Scientist: The target is a bacterial PqqD family protein, with the sequence MFKRRKKNAGSIDVDDDGVRRVLPDGTVERVRWDELREVRIATTADGPFNEDVFWLLSGGDLSIGVALPGSYVDDALMRRFQALPGFDNEQVIAAMSSMEEAQFVVWAGTER

The starting minibinder is QRRARKALLIARIRRRLRNFPDEDFLRRVVRSIVEKQPGFDEDDFEELLEVAKEARAEAEEEDDDDDGSDWSPASSFRGMVKRWRLRNQ

Structure prediction before any mutation:
């Protein structure tokens, strides 16, 4: 079970149970789909020559979760997000068109 | 300069929109970008939309692309949460 690894992103695994990222420094980030409480998109001022969009997937403790570089979010993963009940496509559009450093809540569970 | 601004927007669009879900979303994002840019017109919109469509098509062909982005601890989940808290306090 070996996943493709981007040079600077570390390793990222997505399956039916959740998302797991091992950072280049060895730190592990993970969240299960069934404990997911919030999805945000963070834009930074670092682009366009560096990654400037990150998807923030938060679990029950909103200080714990996974940050996915935008370049990693493929069509299949995007469709999984959009299947979340109440996913806010308008916030996705706002985030992708933003030229500022900001965060956009694109999904929140009912028990926030 | 308008030409330089457009070149930066093109680069940003190629990075951000390569995995966008469908053409309607691409069109809406590009429209929103153009509406925010002073002096851009419908020719600029059409050009940027084609860039977005091309980027999406290329991403489907280059699924395992190493984009060469530098990593830093600030791009971790904890780093991003910290950045947001500091800006919103």
């Amino acid at each position: 079970m070996f996943k493709r690894r981007k040079k600077n992103a570390g390793s990222i695994d997505v399956d039916d149970d959740g998302v797991r990222r091992v950072l280049p420094d060895g730190t592990v980030e993970r969240v299960r789909w069934d404990e997911l409480r919030e999805v945000r998109i963070a834009t930074t001022a670092d682009g366009p020559f560096n990654e400037d969009v990150f998807w923030l997937l938060s679990g029950g403790d909103l200080s714990i979760g996974v940050a996915l570089p935008g370049s990693y979010v493929d069509d299949a993963l995007m469709r999984r997000f959009q299947a979340l009940p109440g996913f806010d496509n308008e916030q996705v559009i706002a985030a992708m068109s933003s030229m500022e450093e900001a965060q956009f809540v694109v999904w929140a569970g009912t028990e926030r | 300069q308008r030409r330089a601004r457009k070149a930066l927007l093109i680069a940003r669009i190629r990075r951000r929109l390569r995995n966008f879900p469908d053409e309607d979303f691409l069109r809406r994002v590009v429209r929103s970008i153009v509406e925010k840019q002073p002096g851009f017109d419908e020719d600029d919109f059409e050009e940027l939309l084609e860039v977005a469509k091309e980027a999406r098509a290329e991403a489907e062909e280059e699924d395992d692309d190493d984009d060469g982005s530098d990593w830093s601890p600030a791009s971790s989940f904890r780093g991003m949460v910290k950045r947001w808290r500091l800006r919103n306090q």

Colleague: Every structure and binding effect discussed here is computed, and none is measured.

Scientist: What does R12K+F20Y do to the starting binder, our template?

Colleague: Binder R12 forms a salt bridge with target D52 and rests on M99, while binder F20 lies against target V92 and M96. The pair is predicted to be tolerated, so the template stays. K12 keeps both partners, as its positive charge would suggest, and adds a hydrogen bond to the target's D46 backbone. Y20 meets target M78 and M96.

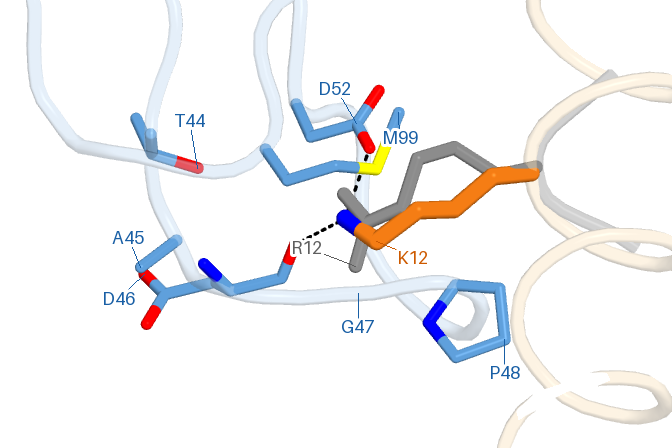
R12K near target D46, D52 and M99, with the old side chain gray, the new one orange and target residues blue. Only one of the repeated predictions is pictured each time, with dashes for its possible hydrogen bonds; some don't hold up in repeat predictions, and the text doesn't count them.

Scientist: And F20M+D66G?

Colleague: This removes the ring beside target V92 and M96, and a loop aspartate that grazes target K7. Computed binding holds level. M20 still reaches M96 and G66 has no lasting contact, so a flexible hydrophobic side chain seems able to stand in for the ring.

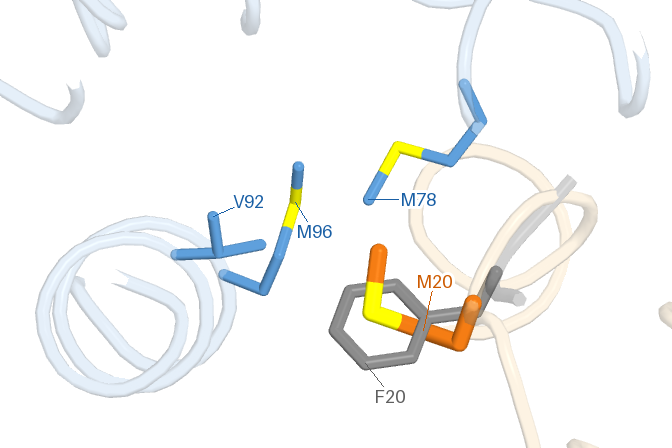
F20M with target M78, V92 and M96.

Scientist: What about D64T+F77L?

Colleague: Binder D64 has no regular partner, but F77 lies across target L56, S58 and S63 through A67, its backbone hydrogen-bonded to E29. The mutant is predicted to be tolerated. The pose shifts, with L77 meeting target F54 and binder W84 settling against target L56 and S58, which may compensate. T64 stays free.

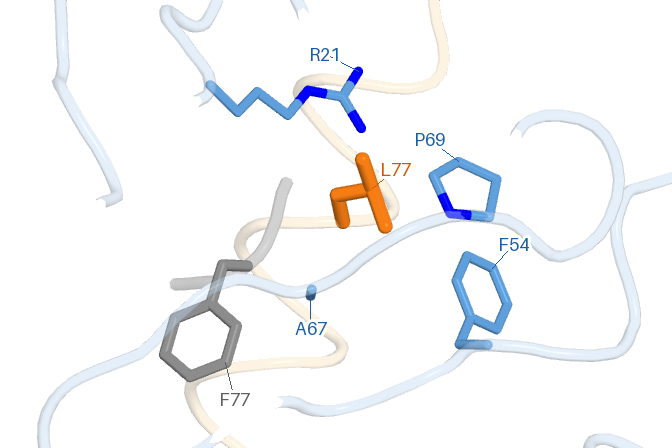
F77L near target F54, A67 and P69, with the old binder superimposed on the new pose.

Scientist: How does D67Y+R87M fare?

Colleague: Binder D67 has no stable contact, and R87 makes a salt bridge with target E101. Predicted binding is about the same. Y67 finds no partner, while M87 lies against target E101 and A102. That salt bridge looks dispensable, perhaps because binder R83 also pairs with E101.

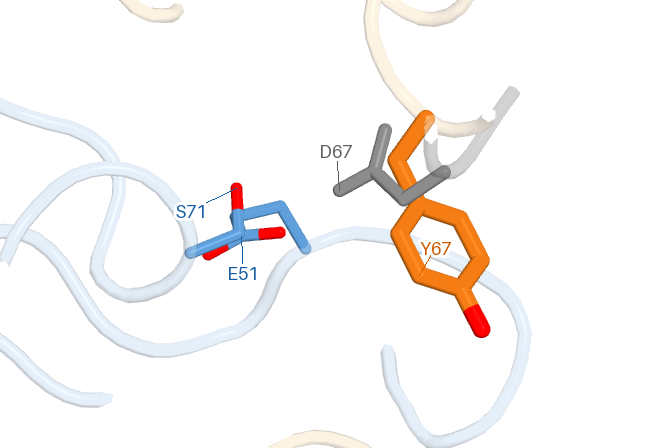
D67Y with target E51 and S71.

Scientist: Suppose we take N19Q+R56N.

Colleague: Binder N19 hydrogen-bonds to the backbone of target S71 and touches V73 and D74, whereas R56 has no steady partner. The effect is predicted to be neutral. Q19 bonds to the target's G70 backbone instead, so the longer amide apparently does a similar job. N56 remains unengaged.

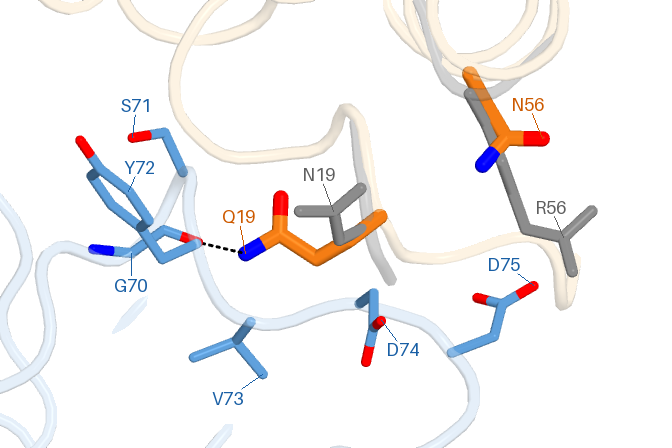
N19Q+R56N and the target stretch from G70 to D75.

Scientist: What happens with D64P+D66E?

Colleague: Both sit in a binder loop, with D64 free and D66 just brushing target K7. Computed binding hardly moves. P64 gains no contact and E66 only skims target K6, so this stretch probably contributes little.

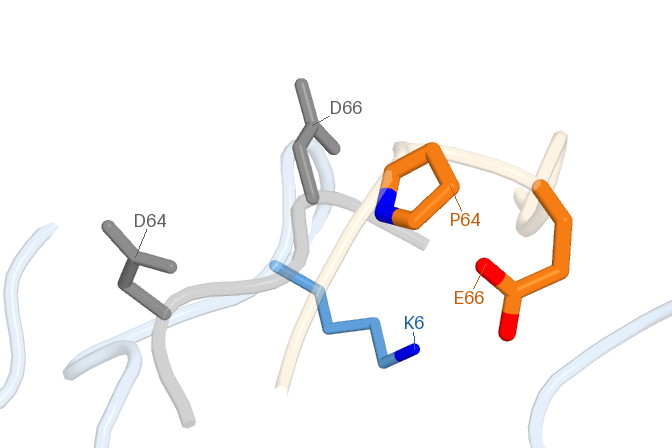
D66E and D64P near target K6, with the old binder overlaid on the new pose.

Scientist: And F20Y+P21S?

Colleague: These follow the binder's first helix, where F20 touches target V92 and M96, and P21 touches target M78. The pair is predicted to be advantageous and becomes the template. Y20 hydrogen-bonds to the target's V73 backbone and lies against D74, M78 and M96. S21 bonds to target D75 through both side chain and backbone. D75 also gains a backbone hydrogen bond with binder N19 and a salt bridge with binder R56.

Scientist: Which mutation is responsible?

Colleague: Neither appears alone. F20Y brought no predicted gain alongside R12K, so the serine or the combination may matter. Unlike proline, serine has a backbone NH and a hydroxyl to offer an aspartate.

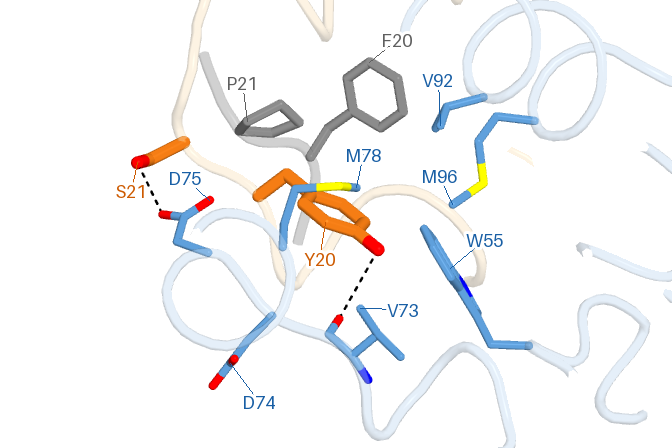
F20Y+P21S among target V73, D74, D75, M78 and M96.

Scientist: On that template, what does S75N+R78K do?

Colleague: Binder S75 touches target F54 and bonds through its backbone to target R21, while binder R78 grazes target E29. Both mutations together are predicted to be tolerated. N75 keeps F54 but loses the hydrogen bond, which seems expendable, and K78 still brushes E29.

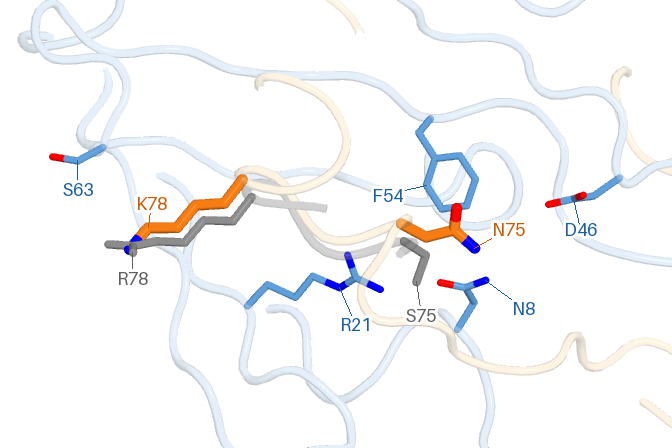
S75N+R78K with target R21, F54 and S63.

Scientist: How about R18L+N19F?

Colleague: Binder R18 lightly touches target S71. N19 hydrogen-bonds to the target backbone at S71, V73 and D75, and rests on D74. Computed binding goes down, so the template is kept. L18 has no lasting contact. F19 lies against S71 and D74 and retains the backbone bond to D75, but loses those to S71 and V73. A ring cannot replace the amide's hydrogen bonds, which is a plausible cause, though R18L may contribute.

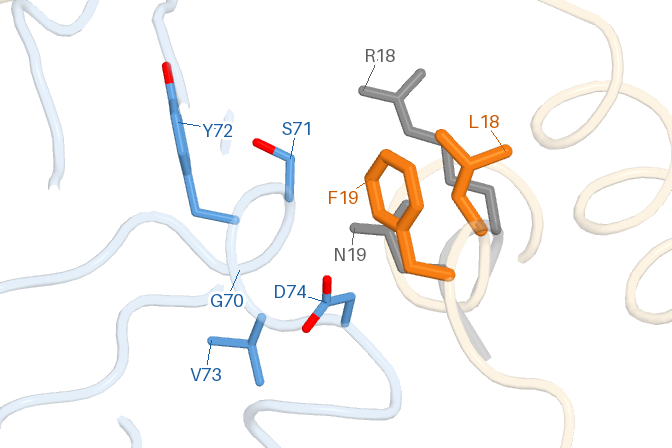
N19F and R18L beside target G70 through D74.

Scientist: What of D64E+D66E?

Colleague: Binder D64 is unpartnered, and D66 only skirts target K7. No real change in binding is predicted. Neither glutamate holds a contact, so lengthening these acids appears to bring nothing useful within reach.

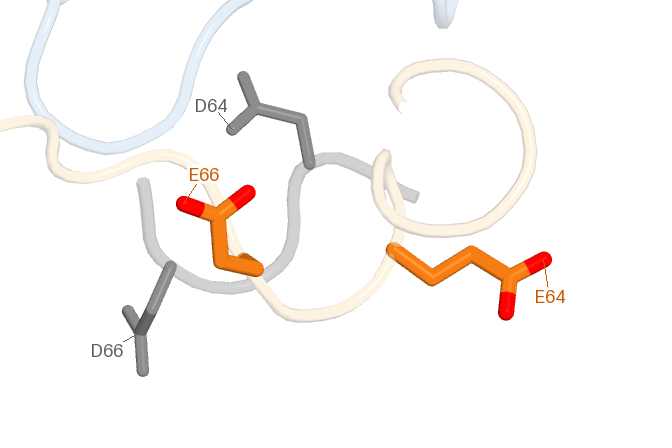
D66E and D64E, with the old binder overlaid on the new pose and no target residue near enough to draw.

Scientist: And R18Q+R78L?

Colleague: These binder arginines make glancing contacts, R18 with target S71 and R78 with target E29. The mutant is predicted to be tolerated. Q18 loses its contact and L78 settles against target S63. Neither charge seems necessary, which points further toward N19F as the trouble in R18L+N19F.

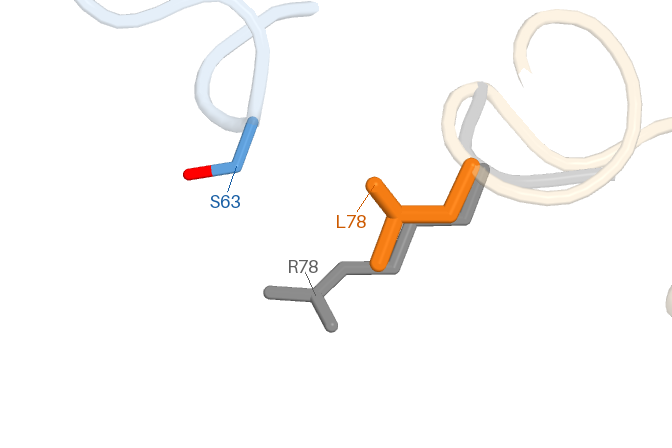
R78L beside target S63.

Scientist: What does N19Q+D70S do?

Colleague: Binder N19 has its hydrogen bonds to target S71, V73 and D75, and binder D70 brushes target N8. Computed binding stays level. Q19 loses the D75 bond but bonds to the target backbone at G70 and V73, while S70 grazes target N50. As F19 kept the D75 bond, the side-chain amide looks like the more valuable feature.

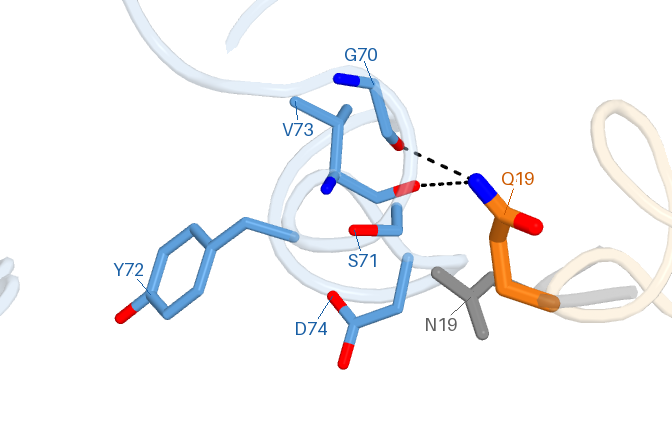
N19Q against target G70 through D74.

Scientist: How does L8Y+S76G turn out?

Colleague: Binder L8, on the first helix, rests on target P48, and S76 skims target R21, L23, E29 and A67. The predicted effect is neutral. Y8 keeps P48, and G76 keeps those faint contacts except for R21. The proline evidently accepts an aromatic neighbor as readily as an aliphatic one.

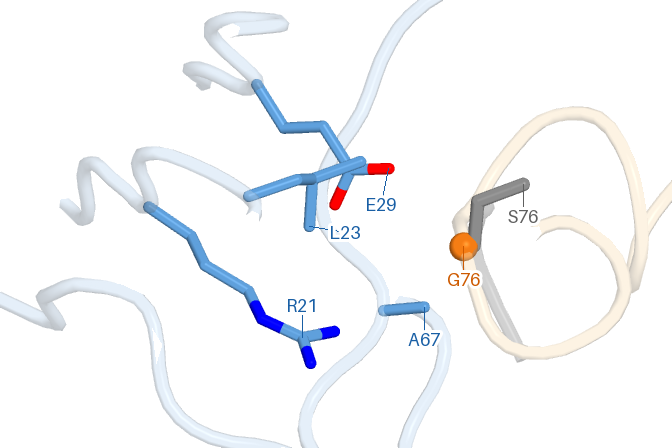
S76G with target R21, L23, E29 and A67.

Scientist: And R16F+I33P?

Colleague: Binder R16 forms a salt bridge with target D52, touches V53 and M96, and hydrogen-bonds to the M96 and S98 backbone. Binder I33, in the second helix, lies on target S97 and M99. The pair is predicted to destabilize the complex severely and is dropped. F16 retains only M96 and P33 only S97, and binder N19 and Y20 lose their bonds to target V73. Phenylalanine supplies neither arginine's charge nor its hydrogen-bond donors, and proline can disrupt a helix, so either mutation could be responsible.

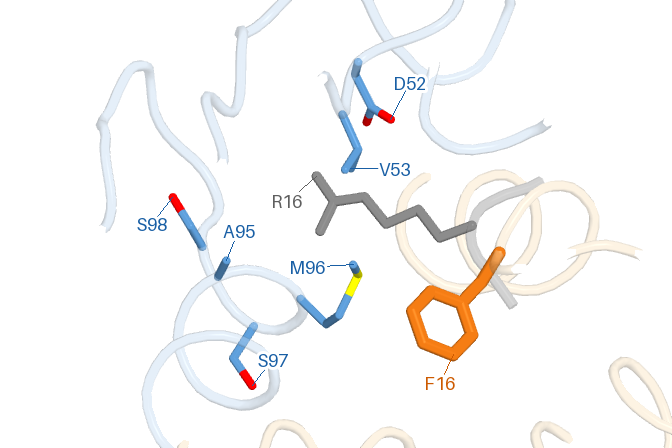
R16F with target D52, V53 and A95 through S98.

Scientist: What about W71E+W84F?

Colleague: Binder W71, in a loop, lies against target L23 and P24. W84, on the fourth helix, touches and hydrogen-bonds to target Q103. Computed binding goes up, making this the new template. E71 keeps only P24, but F84 contacts target A42, T43, T44, E101 and Q103, with a backbone hydrogen bond to Q103. Binder V81 and L86 also reach target L62 and R40, respectively. The smaller ring may let this helix sit more snugly on the target's strands, though its effect cannot be separated from W71E.

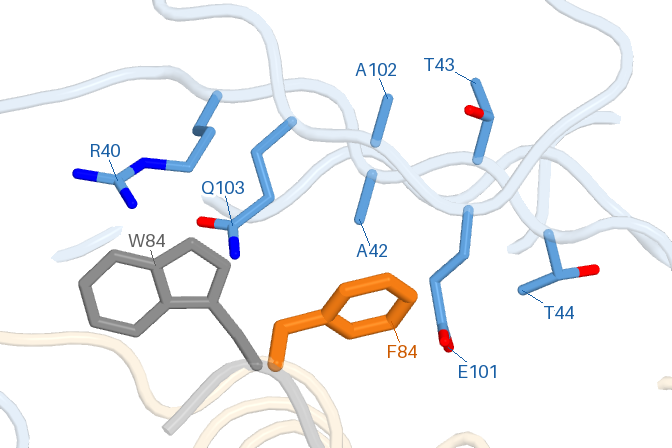
W84F among target A42, T43, T44, E101 and Q103.

Scientist: From there, what does R27K+S32R do?

Colleague: Both are on the binder's second helix, where R27 has no regular partner and S32 hydrogen-bonds to target S97. The mutant is predicted to be tolerated. K27 stays free, and R32 lies along target A94 and S97, perhaps making up for the lost bond. Binder R56 also loses its salt bridge to target D75 at no evident net cost.

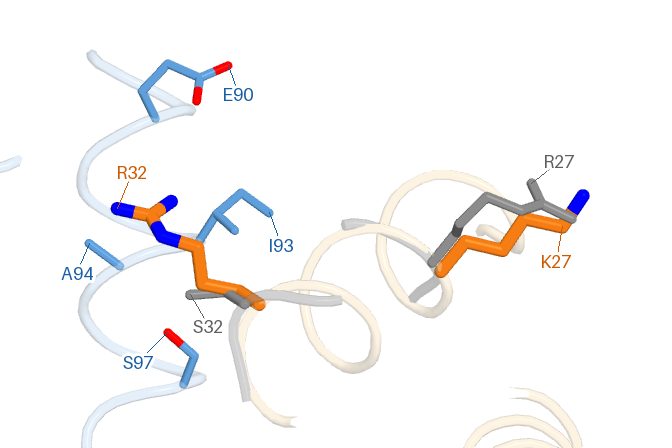
S32R and R27K with target E90, I93, A94 and S97.

Scientist: And R12K+R87K?

Colleague: Binder R12 pairs with target D52, touches M99 and bonds to the G47 backbone. Binder R87 now only grazes target R40 and L62. Predicted binding is essentially unchanged. K12 keeps D52 and M99 and trades the G47 bond for contact with P48, while K87 brushes L62. Again, either positive side chain seems to serve at position 12.

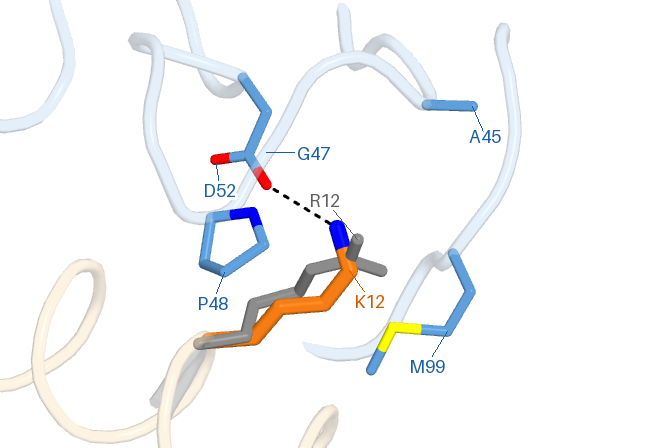
R12K near target G47, P48, D52 and M99.

Scientist: What happens with L17I+Q89I?

Colleague: Binder L17, in the first helix, just reaches target M96, and the terminal Q89 grazes target E38. The pair is predicted to be severely damaging. Neither isoleucine holds a contact. Binder Y20 exchanges target D74 for M96, and binder V81 loses target L62, but such small changes do not explain so large a drop. A beta-branched residue at 17 might disturb the binder's own fold, although that is conjecture.

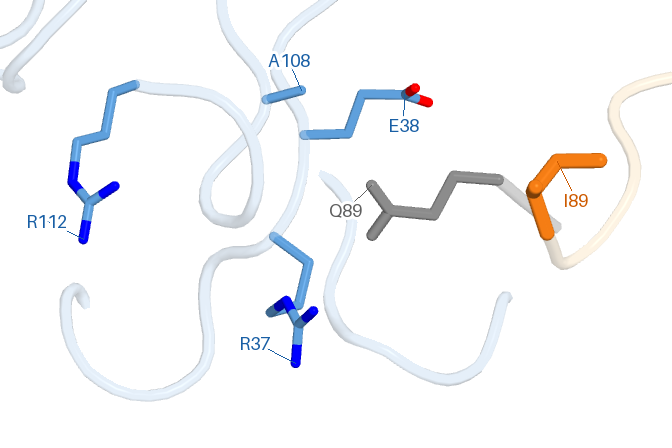
Q89I with target R37, E38, A108 and R112.

Scientist: Which design comes out best overall?

Colleague: The template carrying F20Y+P21S+W71E+W84F. It has a confidently modelled interface and is predicted to bind far better than the starting design. Its sequence is QRRARKALLIARIRRRLRNYSDEDFLRRVVRSIVEKQPGFDEDDFEELLEVAKEARAEAEEEDDDDDGSDESPASSFRGMVKRFRLRNQ

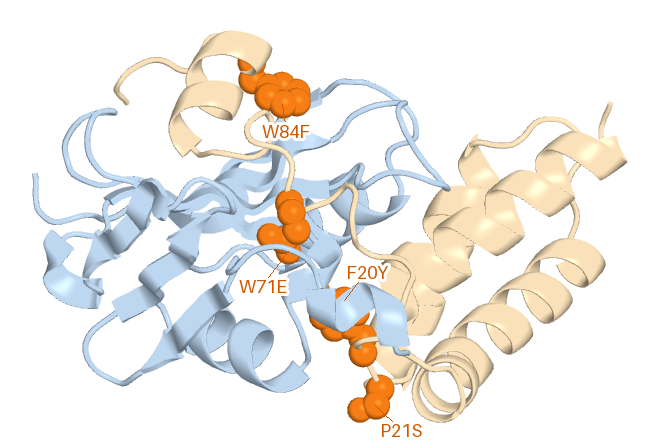
The final complex, with the target pale blue, the binder pale orange and side chains that differ from the start as orange spheres.

Scientist: So what does this target want from a binder?

Colleague: The predictions favor positive side chains facing target D52: arginine or lysine at binder position 12, and arginine at 16, which also bonds to the target backbone. Around them, binder L8, L9, F25, V29 and I33 provide hydrophobic cover for target P48, I93, M96 and M99, though most of these positions were never varied.

Along target G70 to D75, the predictions favor hydrogen bonding, with an amide at binder position 19 and tyrosine at 20 together with serine at 21. On the target's strands they favor a hydrophobic face made of binder F77, M80, V81, F84 and L86, with F84 having arrived alongside E71, and R83 pairing with target D46 and E101. Leucine is tolerated at 77, with a shifted pose, and binder positions 64, 66, 67, 70, 78 and 87 look permissive.

The predictions argue against R18L+N19F, and strongly against R16F+I33P and L17I+Q89I. Since these come as pairs, the cautious course is to keep position 19 polar, retain R16, leave proline out of the second helix, and preserve L17 and Q89 even though they hardly meet the target.